The target is a DUF4242 domain-containing protein, and the sequence shown may be just one domain of it.

Target sequence: MGRYVIERELPGAGELDEQQLHDISARSNEVLAGMSHIEWVQSWVTDDKLYCVYDAANPEDIAEHARQGGFPCDRVSPVTGTISPETGR

Starting binder, a 75-residue minibinder: MSEEERKEVIFERGLEILERAARISGDKRAGSMAMIKWLSVMKGDEKAKRMIVRFFREKGLNEIAEEFERLAAQL

Backbone model:
């Protein structure tokens, strides 16, 4: 199981209203219900881009989730480490 | 073919139409918003369907609008 950061270009994403955010989230959950060994952790919505974090045994399942969901999948970057304020103490 | 499988095929074809329209028009923001509205159309939202068709027509993409309307009519 590895962790991945996915970048999704979605021009206008920062203007999505609550119902639209619900709808894309629900579609993601529908797709994930038919998959194994992939877990959605969190997504951040910015003006024109989503940054999504998934845990997956196989990063090709991240691309397949995006294909089924109709989501952009512009870059998938494996997480090789983490840092925080705590790391610098 | 199950009703779920049929709707998934329609959904995928709609995404292909929207991606083509966004590419031809060069208006990626409007294309992205239309893709989000397509989720609502899949749930029976007729207003969302009219808004997508309006996007196509405003861009002069009348053949694409007709293709989309034919697809959506299968829902």
């Amino acid at each position: 199981m590895g962790r991945y950061v996915i970048e999704r270009e979605l021009p206008g994403a920062g203007e999505l209203d609550e119902q639209q955010l619900h709808d894309i989230s629900a579609r993601s959950n529908e797709v994930l219900a038919g998959m194994s060994h992939i877990e959605w952790v969190q997504s951040w919505v910015t003006d024109d881009k989503l940054y999504c974090v998934y845990d997956a045994a196989n990063p090709e399942d991240i691309a397949e989730h995006a294909r089924q969901g109709g989501f952009p999948c512009d870059r998938v970057s494996p997480v090789t480490g983490t840092i925080s304020p705590e790391t610098g103490r | 073919m199950s009703e779920e499988e049929r709707k998934e095929v329609i959904f995928e074809r709609g995404l292909e139409i929207l991606e083509r329209a966004a590419r031809i028009s060069g208006d990626k923001r409007a294309g992205s918003m239309a893709m989000i509205k397509w989720l609502s159309v899949m749930k029976g939202d007729e207003k969302a369907k009219r808004m997508i068709v309006r996007f196509f027509r405003e861009k002069g993409l009348n053949e694409i609008a007709e293709e989309f309307e034919r697809l959506a009519a299968q829902l």

The site combines helices and loops. The target offers nonpolar surface at L10, P11, L16 and I24, glycines at G12, G69 and G70, and charged side chains including E15, D23, R27 and R67. The starting binder meets it with its first two helices.

No binder here has been made or tested; all structures and binding effects are predictions. Each design applies one or two binder replacements to the best design so far and is compared with it.

## Design 1: S40→A

Q: Is S40→A in helix 2 beneficial, detrimental or neutral?

A: Beneficial, by prediction, and it is carried forward. Serine and alanine both only graze target D23, so contacts do not explain the gain. Alanine favours helices more than serine does and may steady this one.

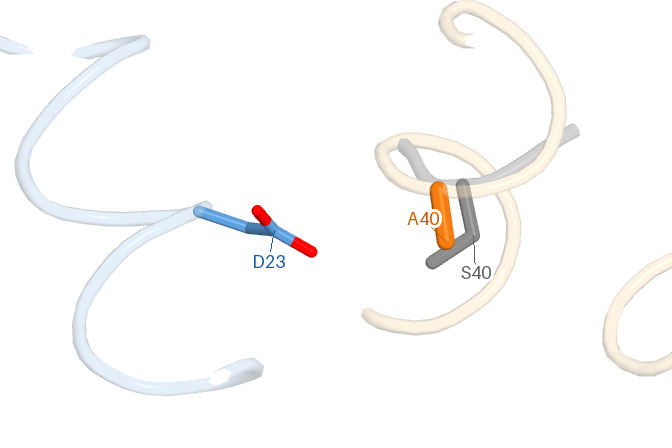
S40→A beside target D23, with the old side chain gray, the new one orange and target residues blue. In every panel, a dashed line is a polar contact in that particular model; the text follows the consensus of the predictions, so the two can differ.

## Design 2: K43→E

Q: Is K43→E in helix 2 favourable or unfavourable for binding?

A: Strongly unfavourable, as modelled, so lysine stays. Binder K43 forms a salt bridge with target D23, whereas the variant has no reliable bound arrangement. Glutamate probably turns that attraction into repulsion between two negative charges.

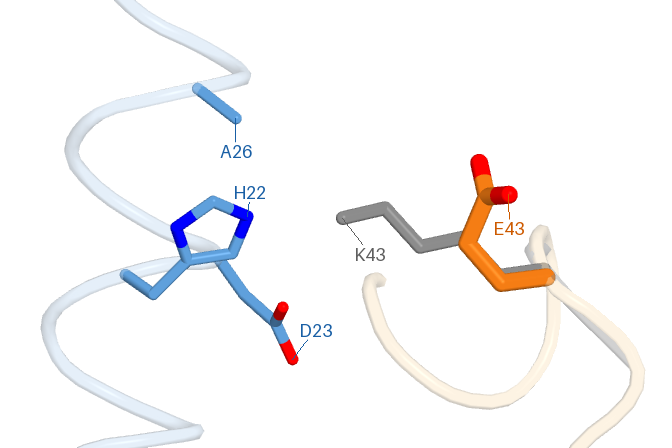
K43→E with target H22, D23 and A26.

## Design 3: L39→G

Q: Assume L39→G is introduced in helix 2. Is binding predicted to drop?

A: Yes, it is predicted to drop sharply, and leucine is retained. Binder L39 rests against target D23, I24 and R27, and with glycine the binder cannot be placed with confidence. Removing the side chain likely leaves a gap and loosens the helix.

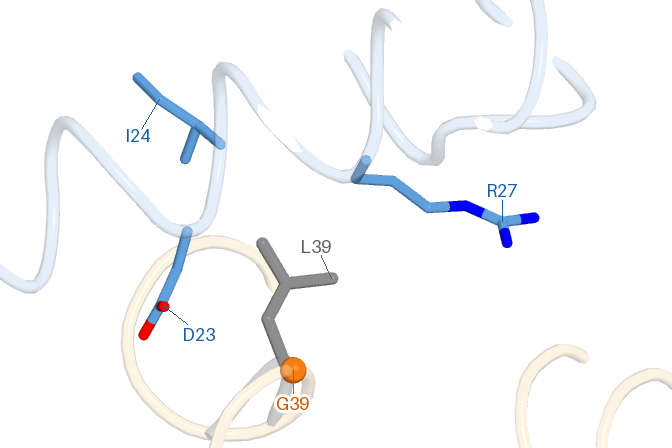
L39→G laid onto the earlier design's pose, with target D23, I24 and R27.

## Design 4: E8→R/K37→H

Q: Which label fits E8→R/K37→H: beneficial, detrimental or neutral?

A: Detrimental, with a large predicted loss, and neither replacement is kept. Binder E8 in helix 1 pairs with target R27, while binder K37 in helix 2 has no lasting target contact. The variant yields no dependable complex. Repulsion between two arginines is a plausible cause, but the histidine may also contribute.

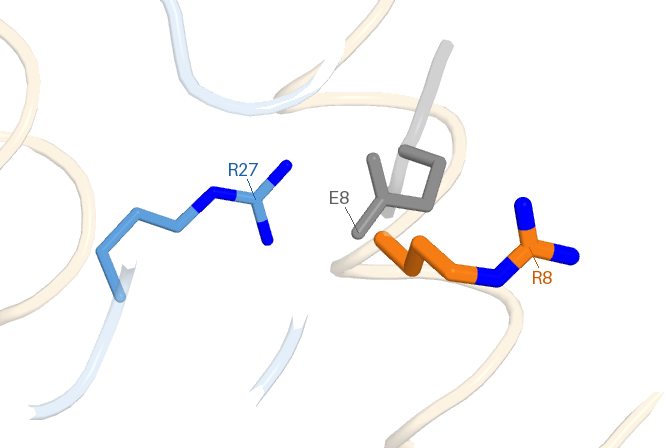
E8→R with target R27.

## Design 5: L39→I

Q: Would you call L39→I favourable or unfavourable for binding?

A: Neither; the prediction looks neutral, so leucine stays. Isoleucine lies against the same target residues, D23, I24 and R27. This position seems to accept different branching when size and nonpolar character are preserved.

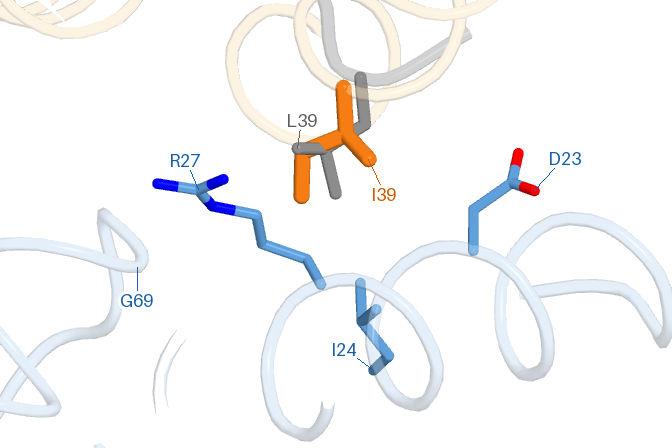
L39→I with target D23, I24, R27 and G69.

## Design 6: A40→R/K43→G

Q: Suppose helix 2 receives A40→R/K43→G. Is binding predicted to fall?

A: Yes, it is predicted to fall, and the pair is dropped. Binder R40 takes over the salt bridge to target D23, while G43 has no stable contact. Elsewhere, binder K28 gains contact with target P11, binder S32 hydrogen-bonds to that proline's backbone, and binder R29 pairs with target D48. These additions apparently do not compensate. The relocated bridge may be less useful, or glycine may weaken the helix.

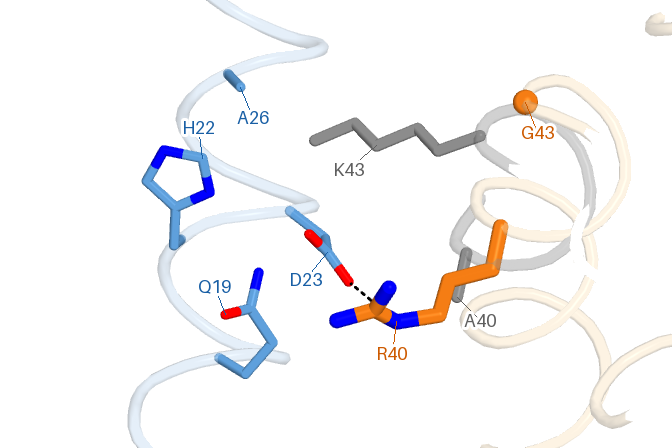
A40→R/K43→G with target Q19, H22, D23 and A26.

## Design 7: S32→Y/M33→Y

Q: Is S32→Y/M33→Y in helix 2 beneficial, detrimental or neutral?

A: Highly detrimental in the prediction, so both are discarded. Binder S32 sits against target L10 and P11, and binder M33 against target G12 and L16. With the tyrosines, no convincing bound position emerges. Two bulky rings may crowd this close approach to the target loop, though their separate effects are unknown.

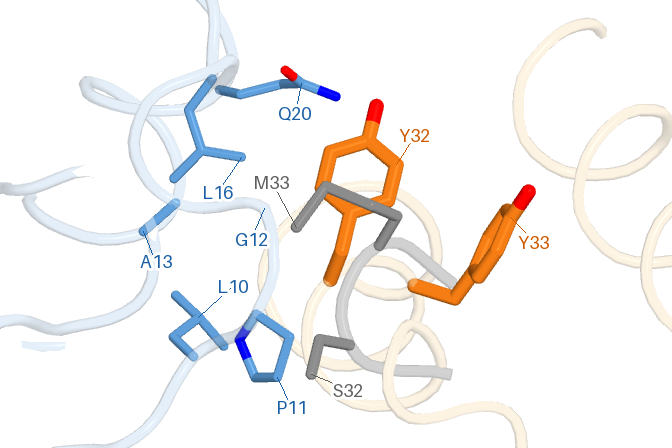
S32→Y/M33→Y laid onto the earlier design's pose, with target L10, P11, G12, A13, L16 and Q20.

## Design 8: I36→L

Q: Is I36→L in helix 2 favourable or unfavourable for binding?

A: Unfavourable, by a wide computed margin, and isoleucine remains. Binder I36 nestles against target L16 and Q20, but the leucine variant cannot be reliably positioned. The two side chains have the same size, with isoleucine branching closer to the backbone, so shape appears to matter more here than at binder position 39.

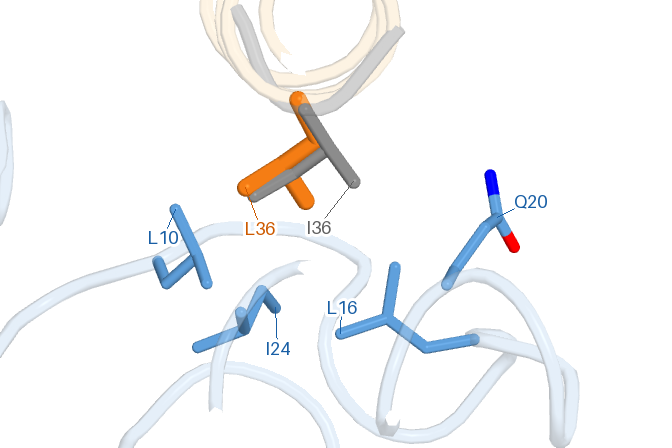
I36→L with target L10, L16, Q20 and I24.

## Design 9: K43→R/M51→E

Q: Assume K43→R/M51→E is introduced. Is binding predicted to drop?

A: No, it is predicted to rise, and both replacements are carried forward. Binder R43 keeps the salt bridge to target D23 and adds packing against target Q19 and D23, although binder S32 loses contact with target P11. Binder position 51, in helix 3, has no consistent contact before or after. Arginine's broad charged end could explain the gain, but this pair alone cannot establish that.

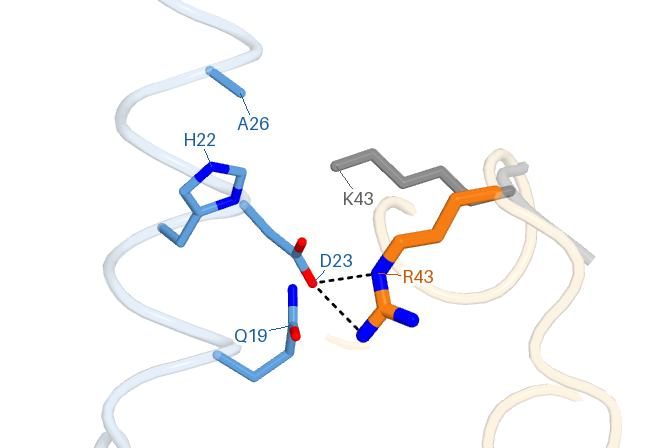
K43→R with target Q19, H22, D23 and A26.

## Design 10: K28→W/L39→Y

Q: How would you label K28→W/L39→Y in helix 2: beneficial, detrimental or neutral?

A: Detrimental, with a steep predicted decline, so neither is adopted. Binder position 28 only brushes target P11 either way. Binder Y39 still meets target I24 and R27, loses D23, and hydrogen-bonds to the backbone of target G69 and G70. Binder E12, R29 and S32 also gain contacts with target R67, D48 and P11, respectively. The contacts do not readily explain the decline; tyrosine may fit poorly, but tryptophan could share the blame.

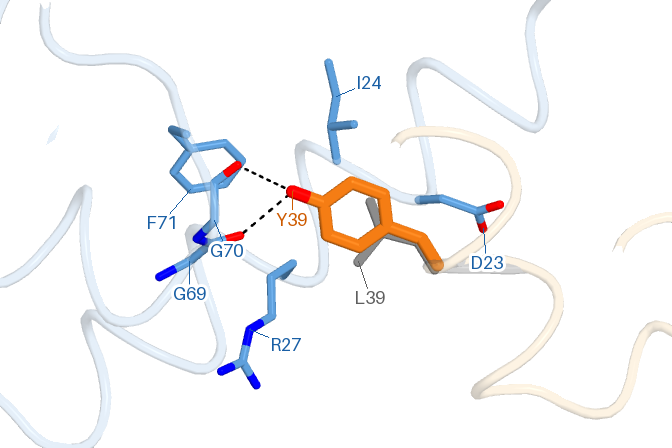
L39→Y with target D23, I24, R27, G69, G70 and F71.

## Design 11: R43→P

Q: Is R43→P favourable or unfavourable for binding?

A: Very unfavourable, as computed, and arginine stays. Proline gives up the salt bridge to target D23 and the packing against Q19 and D23. Lacking a backbone amide hydrogen, it may also distort helix 2. Contacts gained by binder E12, S32 and I36, with target R67, P11 and I24 respectively, seem unable to offset this.

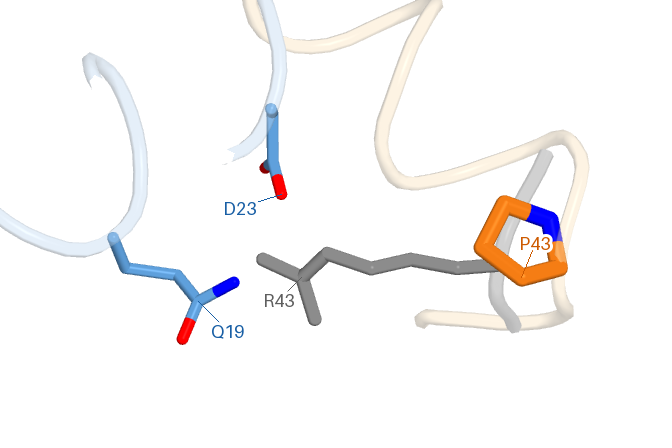
R43→P with target Q19 and D23.

## Design 12: R43→K

Q: Suppose R43→K is made, with binder E51 left in place. Is binding predicted to weaken?

A: Yes, it is predicted to weaken, so arginine is kept. Lysine preserves the salt bridge to target D23 but loses the packing against Q19 and D23, while binder E12 gains a bridge to target R67. This reversal isolates position 43 and suggests that arginine contributes shape as well as charge.

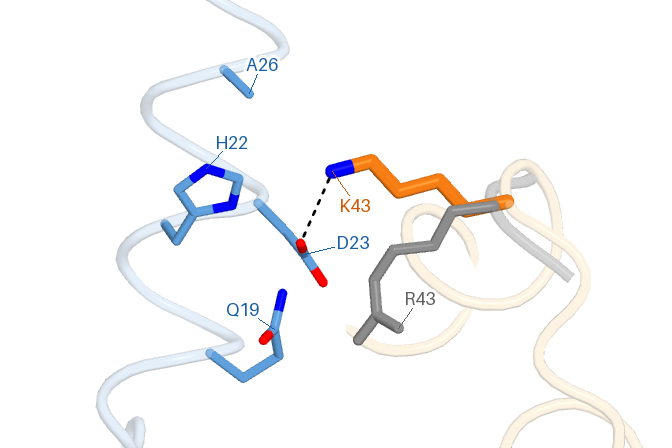
R43→K with target Q19, H22, D23 and A26.

## Design 13: L39→S

Q: Is L39→S beneficial, detrimental or neutral?

A: Severely detrimental, by prediction, and it is set aside. Leucine covers target D23, I24 and R27, whereas serine gives no trustworthy complex. A small polar side chain probably cannot fill that space. Together, the glycine, isoleucine, tyrosine and serine variants point to a preference for a medium-sized nonpolar residue.

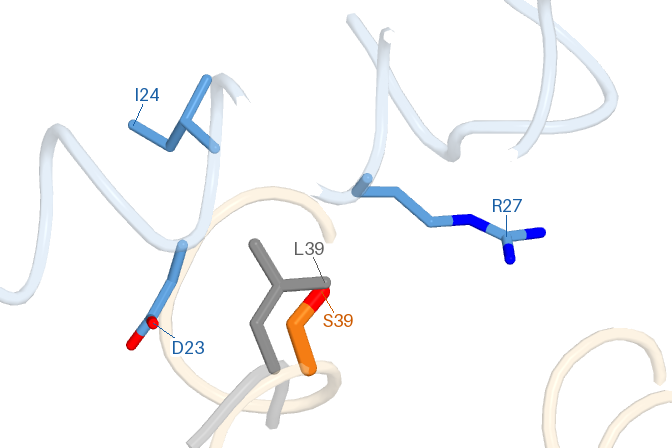
L39→S with target D23, I24 and R27.

## Design 14: G31→A

Q: Would G31→A in helix 2 be favourable or unfavourable for binding?

A: Favourable, as modelled, and it joins the best design so far. Neither residue keeps contact with the target, so the interface offers no direct explanation. Alanine restricts the backbone more than glycine and may help hold the helix in its binding shape.

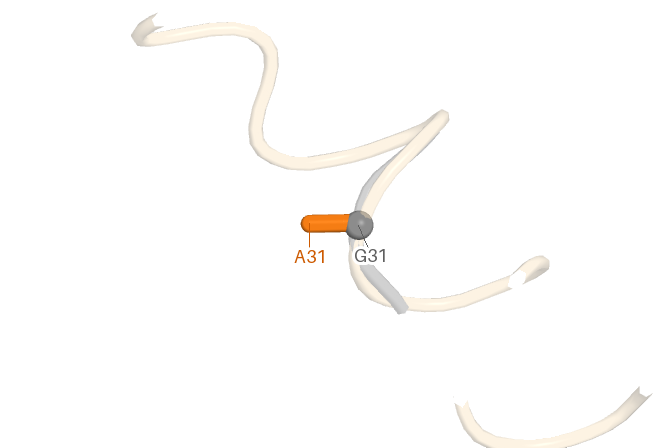
G31→A, with no target residue near enough to be drawn.

## Design 15: R29→N

Q: Assume R29→N is introduced in helix 2. Is binding predicted to drop?

A: Yes, it is predicted to drop greatly, and arginine remains. Binder R29 lies along target P11 and G12 and forms a salt bridge with target E15. The shorter, uncharged asparagine keeps only P11. Nearby, binder M33 and I36 pick up target L10, while binder F11, S32 and M33 lose target G69, L10 and G12, respectively. Arginine's reach and charge may therefore help position the whole binder.

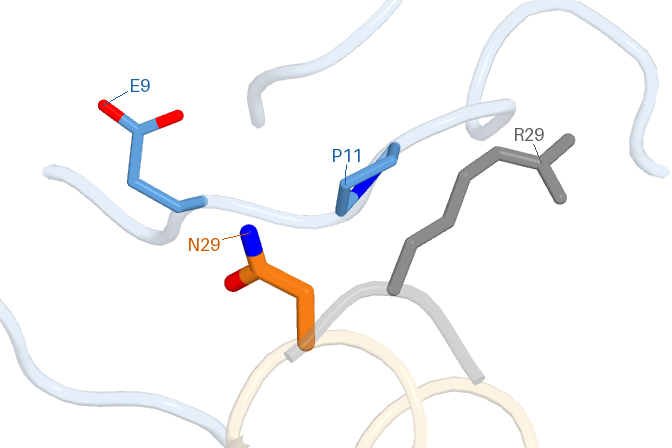
R29→N with target E9 and P11, the old binder laid onto the new pose.

## Design 16: S25→T

Q: Which label suits S25→T in helix 1: beneficial, detrimental or neutral?

A: Neutral, by prediction, so serine stays. Neither side chain engages the target consistently, and threonine's extra methyl group appears to matter little here.

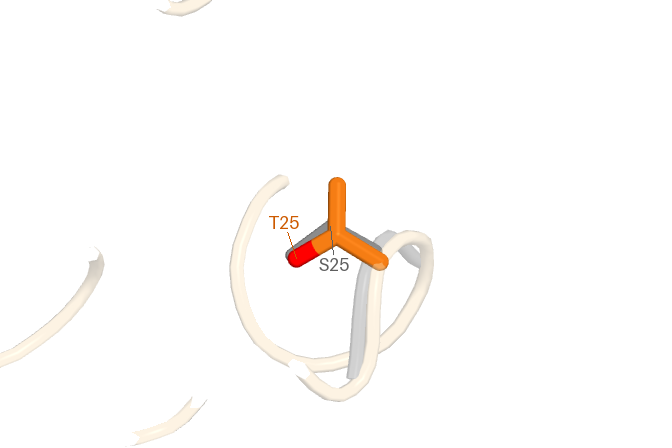
S25→T, with no target residue close enough to show.

## What the predictions favour

The best design overall is design 14, carrying G31→A/S40→A/K43→R/M51→E. It is predicted to bind far better than the starting binder, and its interface is modelled with confidence.

Final sequence: MSEEERKEVIFERGLEILERAARISGDKRAASMAMIKWLAVMRGDEKAKREIVRFFREKGLNEIAEEFERLAAQL

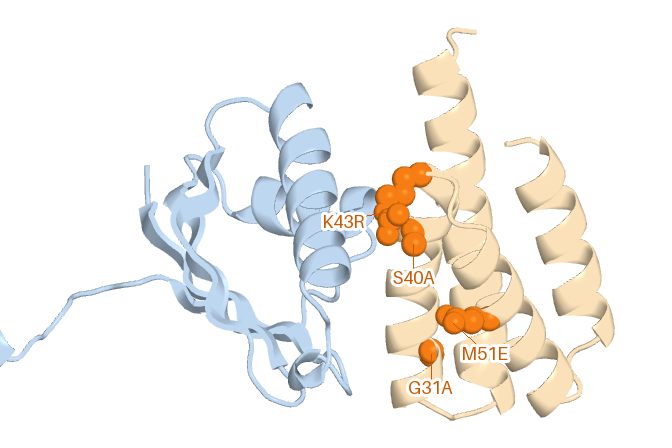
The whole final complex, with the target pale blue, the binder pale orange and side chains that differ from the start as orange spheres.

Binder helix 2 carries most of the interface. The predictions favour arginine at both ends of its contact surface, with position 29 reaching target E15 and position 43 meeting target Q19 and D23. Between them, they favour isoleucine at 36, against target L16 and Q20, and leucine or isoleucine at 39, against target D23, I24 and R27. Binder S32 and M33 fit along the target loop from L10 to G12, and alanine is preferred at binder positions 31 and 40, probably for helix support.

Binder E8 pairs with target R27, although it also lies near the like charge of target E30. Binder F11 covers target R27 and G69, and binder L15 and M35 meet target G70; alternatives to these three nonpolar residues are untested.

The predictions argue against a negative charge or proline at binder position 43, a tiny side chain at 39, leucine at 36 and a short neutral residue at 29. Arginine at 8 and tyrosines at 32, 33 or 39 also look risky, though that evidence comes only from paired replacements.